The starting design was a 79-residue minibinder that rested two helices and the loop between them against its target, a thioredoxin-like fold domain-containing protein from Chloroflexota.

Target sequence: MPVVRVISALGCRPCERVKIRLEEIQGRHPDLVIDHVDMLTDEGVALSARHRIWTLPTLIIDDAIVAEGDVELPDLEAVLGFVPSGS

Starting design: NLKLKKLKIMKMIKEQMEFFFEIFKRIKELESEERRERRREDESAYTFSKEDLKRLMRRMMREMMELVKELISLLKNSQ

A model of the two together, with the target as the first chain:
């Protein structure tokens, strides 16, 4: 599984909601690796400038934005390639 | 390859300078919005405060200075 980078900032309520949803997905897919990057770190600055990030949270996989904003759980699973099935 | 590494660093500097200018424009917009009493609360996405944007600009300046130092070092080694 590729690493999912989540660009966030202190005090970002949508970031916290998406973080909770990602943790729920990770509970069902424990091989999912999530790297939380604060926008005000050196790495966060570099990623924000490279991708022109204006929306938080922003999810990046393989140097490409895959999701932005307060993405609901089903859409988040779809973006990550975890299509829900009727098991 | 030294040439590829130099080009990569130059690209990174360019990206940060372009974004720095966009942030400056956003700060000007926020100052104008404060005067007009127009406030937009967007619970579906985080809106950067003027203070957050200023912090970002300061860190971007530090990062750009480090990239320039690295570029200068590469130029000296290549003669």
């Amino acid at each position: 599984m590729p690493v999912v980078r989540v660009i966030s900032a202190l005090g970002c309520r949508p970031c916290e909601r998406v973080k909770i949803r990602l943790e729920e997905i990770q509970g069902r897919h424990p091989d999912l690796v999530i790297d939380h990057v604060d926008m005000l770190t050196d790495e966060g600055v570099a990623l924000s400038a490279r991708h022109r990030i204006w929306t938080l949270p922003t999810l990046i996989i393989d140097d490409a934005i895959v999701a932005e904003g307060d993405v609901e759980l089903p859409d988040l699973e779809a973006v990550l390639g975890f299509v829900p099935s009727g098991s | 390859n030294l040439k590829l590494k130099k080009l990569k660093i130059m690209k990174m500097i360019k990206e940060q300078m372009e974004f720095f200018f966009e942030i400056f424009k956003r700060i000007k917009e926020l100052e104008s919005e404060e005067r007009r009493e127009r406030r937009r609360e967007d619970e579906s996405a985080y809106t950067f405060s003027k203070e957050d944007l200023k912090r970002l600009m300061r860190r971007m300046m530090r990062e750009m200075m480090e990239l320039v130092k690295e570029l200068i070092s590469l130029l000296k080694n290549s003669q």

Every structure and outcome here came from a model, so the effects are plausible predictions that no experiment has verified.

On the binder's first helix, F19, I23 and R26 gathered around target W54, while E18 formed a salt bridge with target R52. In the loop, binder Y46 and F48 packed against target L56, and backbone hydrogen bonds reached target R17, L56 and D70. The second helix covered target M39, L40 and V45. Each trial modified the best design so far, the incumbent, and its mutations were kept only if the variant took over that role.

The first trial paired Q to M at position 16 with F to Y at position 19, both on the first helix. Checked in silico, the pair looked like a wash. M16 grazed target V45 and A49 much as glutamine had. Y19 kept the phenylalanine's packing on target S48, A49, R52 and W54 and added a hydrogen bond to the backbone of target I53, without evident net benefit.

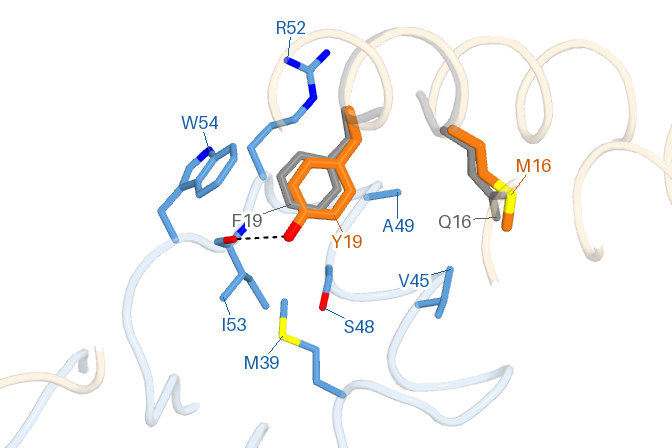
F to Y at position 19 and Q to M at position 16, with old side chains gray, new ones orange, and target residues including V45, A49, I53 and W54 blue. Each close-up shows one of several predicted models, with close polar atoms joined by dashes; the discussion ignores those that don't recur across predictions.

Carrying K to R at position 25, the binder formed a predicted interaction that roughly matched the incumbent's. This first-helix lysine had made no lasting contact with the target, and arginine preserved its charge. The variant's placement was uncertain, however, so the tie deserved caution.

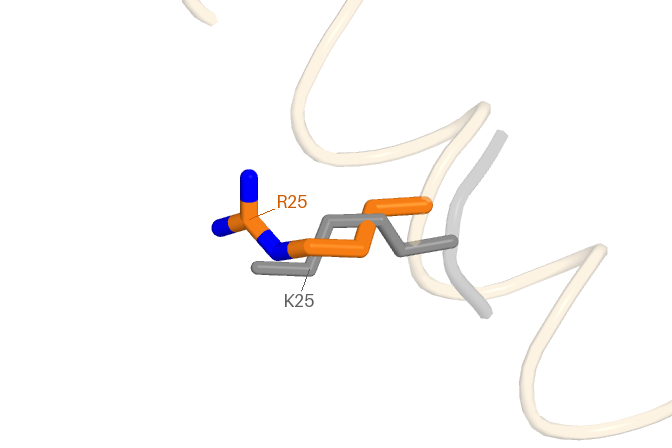
K to R at position 25, with no target residue near enough to draw.

With R to I at position 55, on the second helix, predicted binding suffered. The arginine had packed on target L40, and the variant could not be placed reliably. Arginine's long, flexible stem may have reached that leucine in a way that short, branched isoleucine could not.

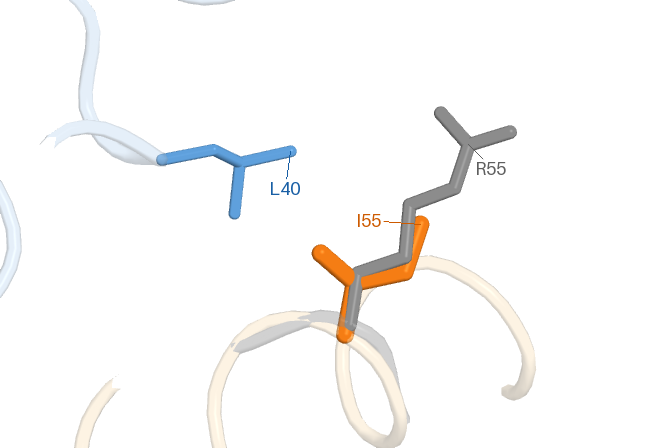
R to I at position 55, beside target L40.

The next trial combined E to D at position 15 with F to Y at position 48, and together they boosted predicted affinity. On the first helix, D15 packed on target A49 as well as the R50 that glutamate had touched. In the loop, Y48 retained the ring's contacts with target M39, W54 and L56 and gained a hydrogen bond to the target's I53 backbone. Either mutation could have been responsible, and both entered the new incumbent.

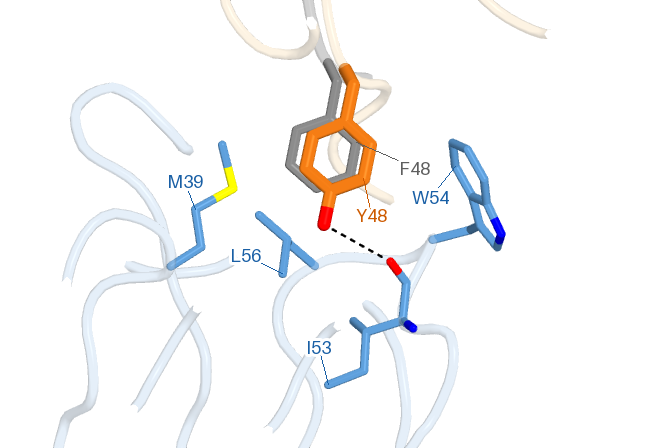
F to Y at position 48, among target M39, I53, W54 and L56.

Were F to Y at position 19 adopted alone on this background, the target was expected to be held more weakly. F19's packing on target S48, A49, R52 and W54 gave way to an uncertain pose. Binder Y48 now bonded to the I53 backbone that Y19 had used in the first trial, so the two hydroxyls may have competed.

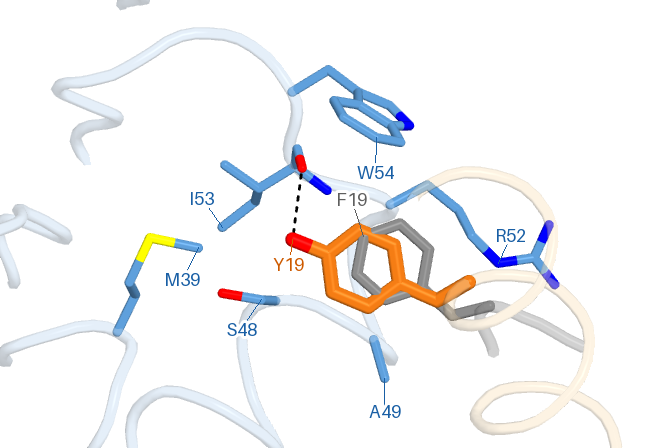
F to Y at position 19, near target S48, A49, R52, I53 and W54.

Four mutations then came together: E to G at position 18, F to H at 19, S to H at 44 and L to V at 56. In silico, the set looked like a downgrade, and no dependable pose emerged. It removed the carboxylate that paired with target R52, put a more polar ring beside target W54, altered the loop residue whose backbone bonded to target D70, and shortened a side chain lying on target L40. The blame could not be divided among them.

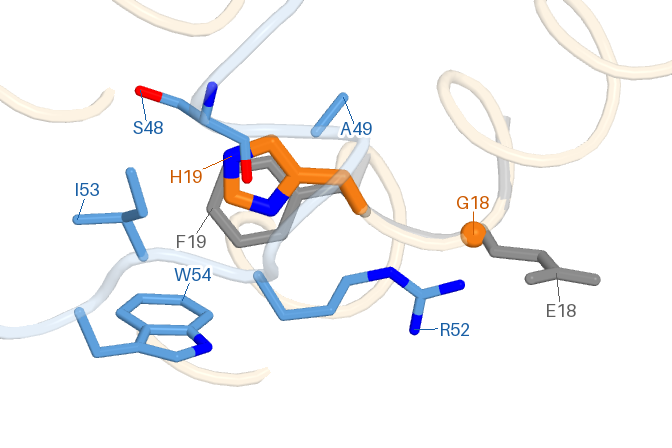
F to H at position 19 and E to G at position 18, overlaid on the earlier design's pose near target R52 and W54.

With E to D at position 18, the modelled interaction was about as strong as the incumbent's. The shorter acid still formed the salt bridge with target R52, suggesting that charge mattered more than length here. Elsewhere, binder R62 lost a salt bridge with target D42 at no apparent cost.

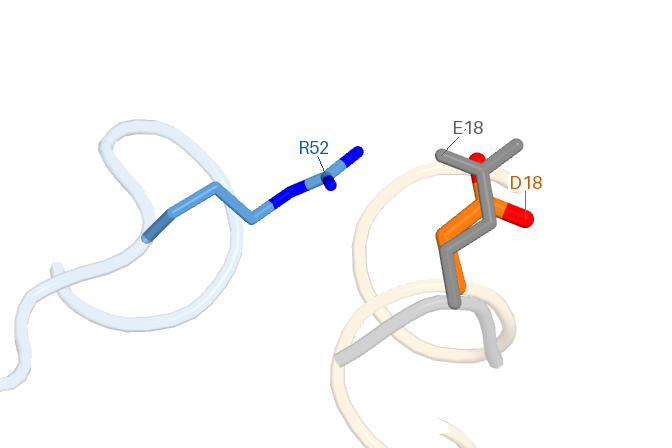
E to D at position 18, beside target R52.

As for I to Y at position 23, predicted binding suffered badly. Isoleucine had packed against target W54, and the tyrosine variant found no convincing placement. A large ring was probably too much for the space beside the tryptophan.

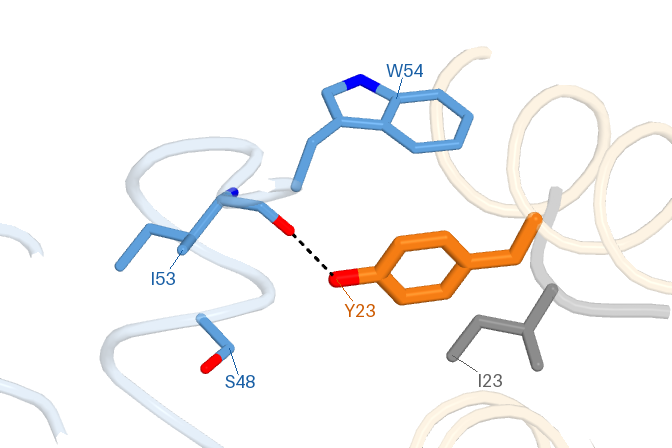
I to Y at position 23, near target S48, I53 and W54.

Another trial brought F to S at position 19, E to L at 43, A to R at 45 and E to A at 63. The combination severely compromised predicted affinity and left the pose unresolved. Serine gave up the ring that had packed on target W54 and its neighbours, a plausible but unisolated cause. In the loop, E43 had hydrogen-bonded through its backbone to target R17, and small A45 had skimmed target P14 and T55, where arginine might have been crowded. Removing E63's charge near target D42 did not rescue the set.

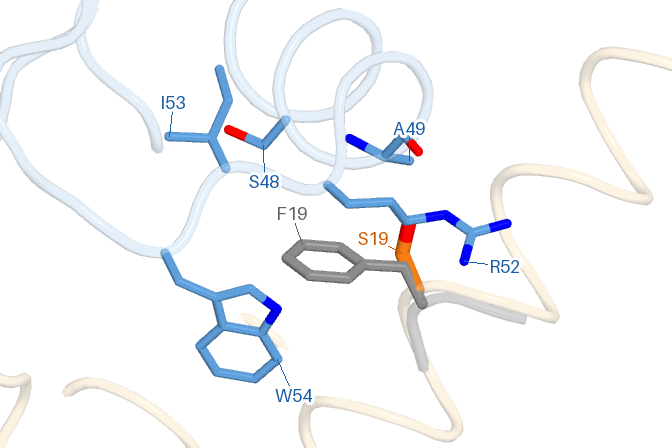
F to S at position 19, superimposed on the earlier design's pose near target S48, A49, R52 and W54.

If F to M at position 19 were adopted, the model predicted a far weaker hold on the target. No trustworthy pose remained. Methionine is hydrophobic too, so this single mutation suggested that the patch formed by target S48, A49, R52 and W54 needed the broad, rigid face of a ring.

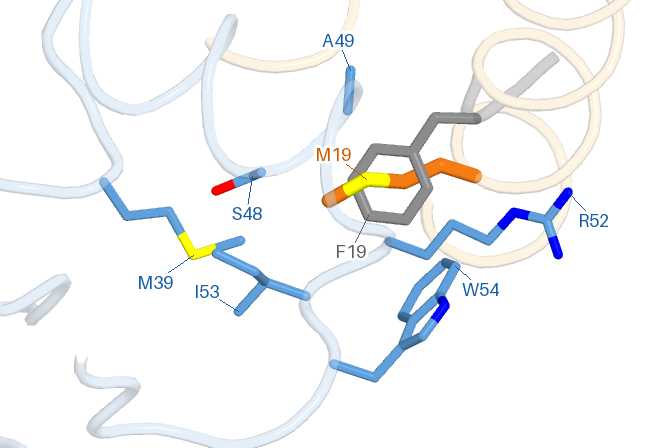
F to M at position 19, facing target S48, A49, R52 and W54.

Checked in silico, I to R at position 23 looked like a major downgrade. Isoleucine's contact with target W54 was again exchanged for an unsettled pose. Arginine and tyrosine differ in charge, but both are longer and more polar than isoleucine, which pointed to a snug, nonpolar site.

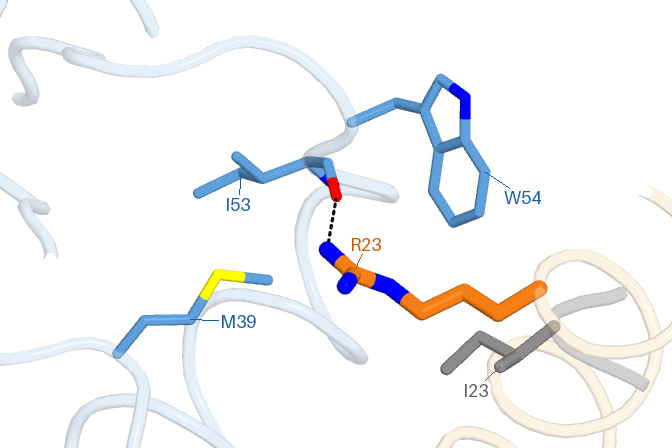
I to R at position 23, near target M39, I53 and W54.

Carrying Q to A at position 16, the binder formed a much weaker predicted interaction than the incumbent. Glutamine had packed on target A49, and the alanine variant's position was unclear. Methionine had been tolerated in the first trial, albeit with a second mutation, so side-chain length may have mattered more than the amide.

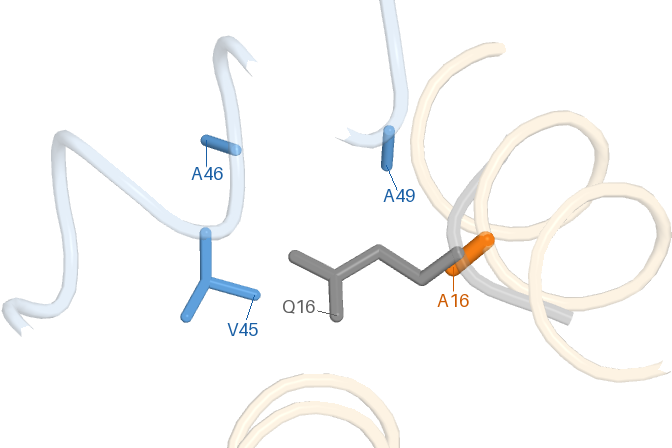
Q to A at position 16, opposite target V45, A46 and A49.

With R to A at position 59, on the second helix, predicted binding improved, and the variant became the incumbent. Arginine had packed on target L40, hydrogen-bonded to its backbone and formed a salt bridge with target D42. Alanine only brushed target L40 and V45. The contacts did not explain the gain, although confining and desolvating an arginine can cost more than its bonds repay.

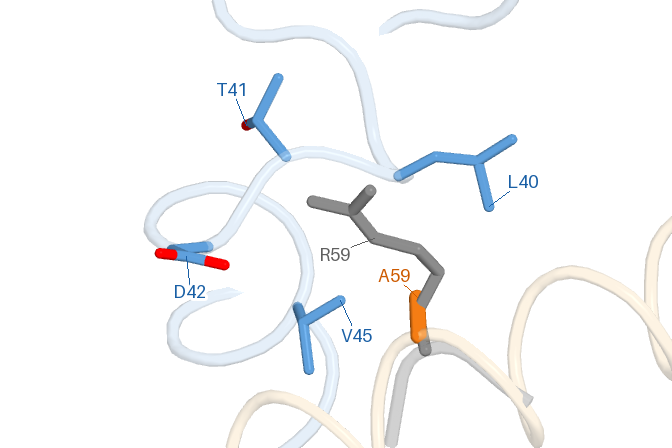
R to A at position 59, near target L40, T41, D42 and V45.

The following trial joined F to Y at position 19, E to D at 22, R to H at 26 and E to L at 63. These mutations raised predicted affinity, and all were carried forward. Y19 kept the ring's packing and bonded to the target's I53 backbone while binder Y48 lost that bond, consistent with room for just one donor. D22 gave up glutamate's salt bridge with target R52, H26 packed on target W54 as arginine had, and binder Q16 gained a hydrogen bond to the target's V45 backbone.

On the second helix, L63 removed a negative charge from beside target D42, kept the packing on D42 and V45, and extended it to target A46. That relief was an appealing explanation, but no mutation could claim the credit alone. Y19, unfavorable by itself earlier, evidently depended on its surroundings.

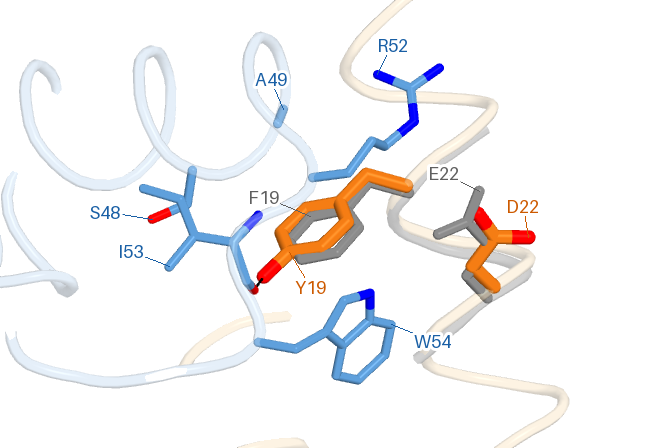
F to Y at position 19 and E to D at position 22, near target R52, I53 and W54.

Should M to T at position 60 be adopted, the target was predicted to be held more tightly, so it joined the incumbent. Methionine had packed on target V45, which threonine only skimmed. Meanwhile binder D22 settled against target W54, and binder Q16 lost its packing on target A49 and its bond to V45. A smaller residue on the second helix may have let the binder reseat, though the contacts gave no clear reason for the gain.

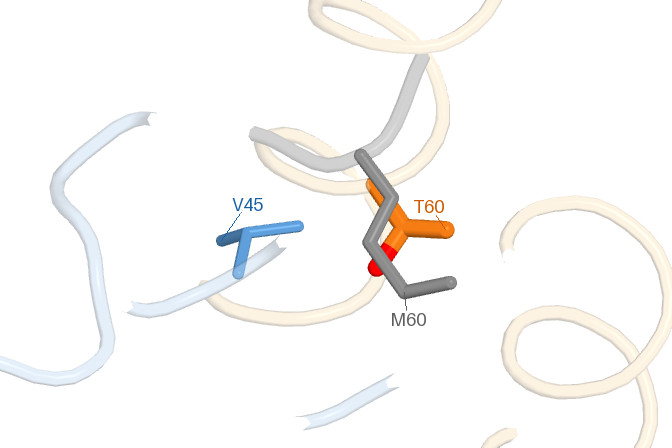
M to T at position 60, beside target V45.

Next came H to Y at position 26, A to M at 45, Y to F at 46 and A to I at 59. In silico, they looked like a downgrade, and the binder took a different pose. Y26 lost the histidine's packing on target W54, and F46 lost the tyrosine's on target C12 and L56. M45 grazed target L10 and G11 instead of P14, while I59 moved onto target M39. Added bulk may have displaced the binder, but the shift obscured individual effects.

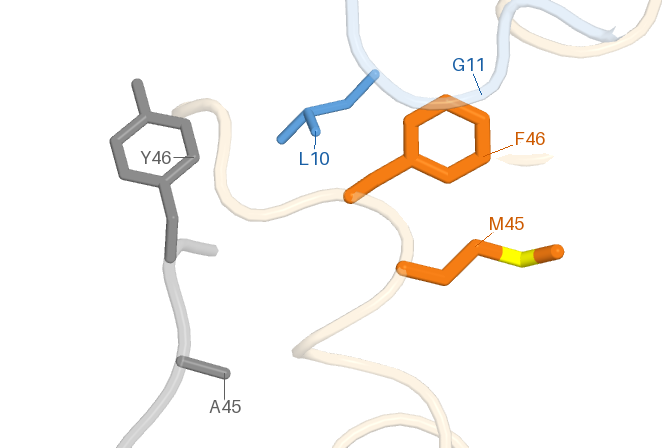
Y to F at position 46 and A to M at position 45, with the old binder laid onto the new pose near target L10 and G11.

Carrying D to L at position 22 and L to M at position 53, the binder formed a computed interaction about equal to the incumbent's. L22 left target W54 and only brushed target R52, while M53, on the second helix, turned a glancing contact with W54 into packing. The two effects may have cancelled, and neither mutation was kept.

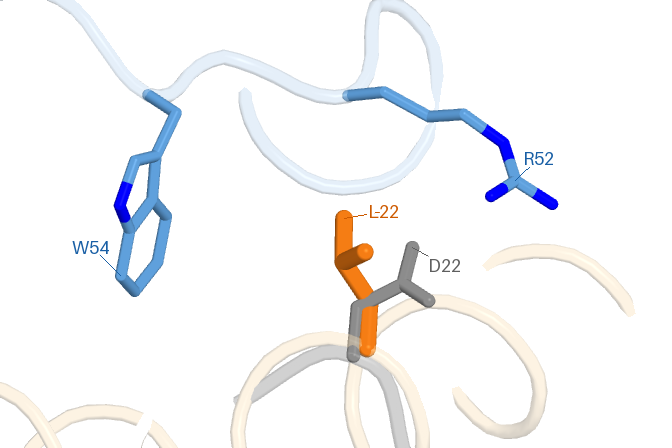
D to L at position 22, near target R52 and W54.

The best design overall was therefore the one completed by M to T at position 60. It also carried D15, Y19, D22, H26, Y48, A59 and L63, had a confidently modelled interface, and was predicted to bind far better than the start.

Final design: NLKLKKLKIMKMIKDQMEYFFDIFKHIKELESEERRERRREDESAYTYSKEDLKRLMRATMRLMMELVKELISLLKNSQ

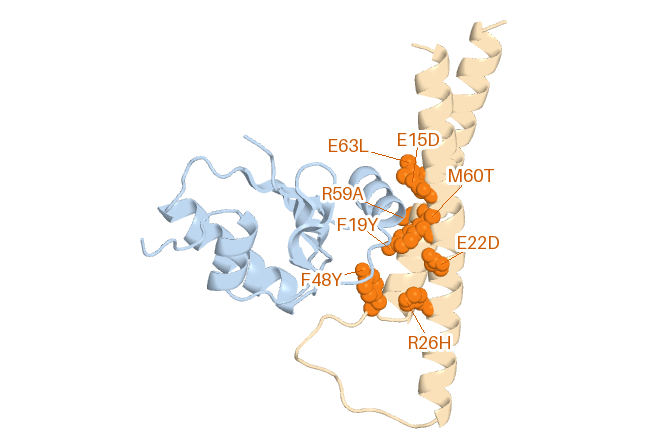
The final complex, with the target pale blue, the binder pale orange and side chains that differ from the start as orange spheres.

The predictions favored a binder that surrounded target W54, with a phenylalanine or, in the right context, a tyrosine at position 19, compact nonpolar isoleucine at 23 and an aromatic ring at 48. One tyrosine bonding to the target's I53 backbone appeared sufficient. The preferred designs also kept an acid at 18 for target R52, a side chain longer than alanine at 16, Y46 against target C12 and L56, and R55 on target L40. Facing target L40, D42 and V45, the model favored small residues at 59 and 60 and, as part of a group, uncharged leucine at 63. It argued against losing the ring at 19, placing long or bulky polar residues at 23, or trimming 16 to alanine, and it did not reward every salt bridge.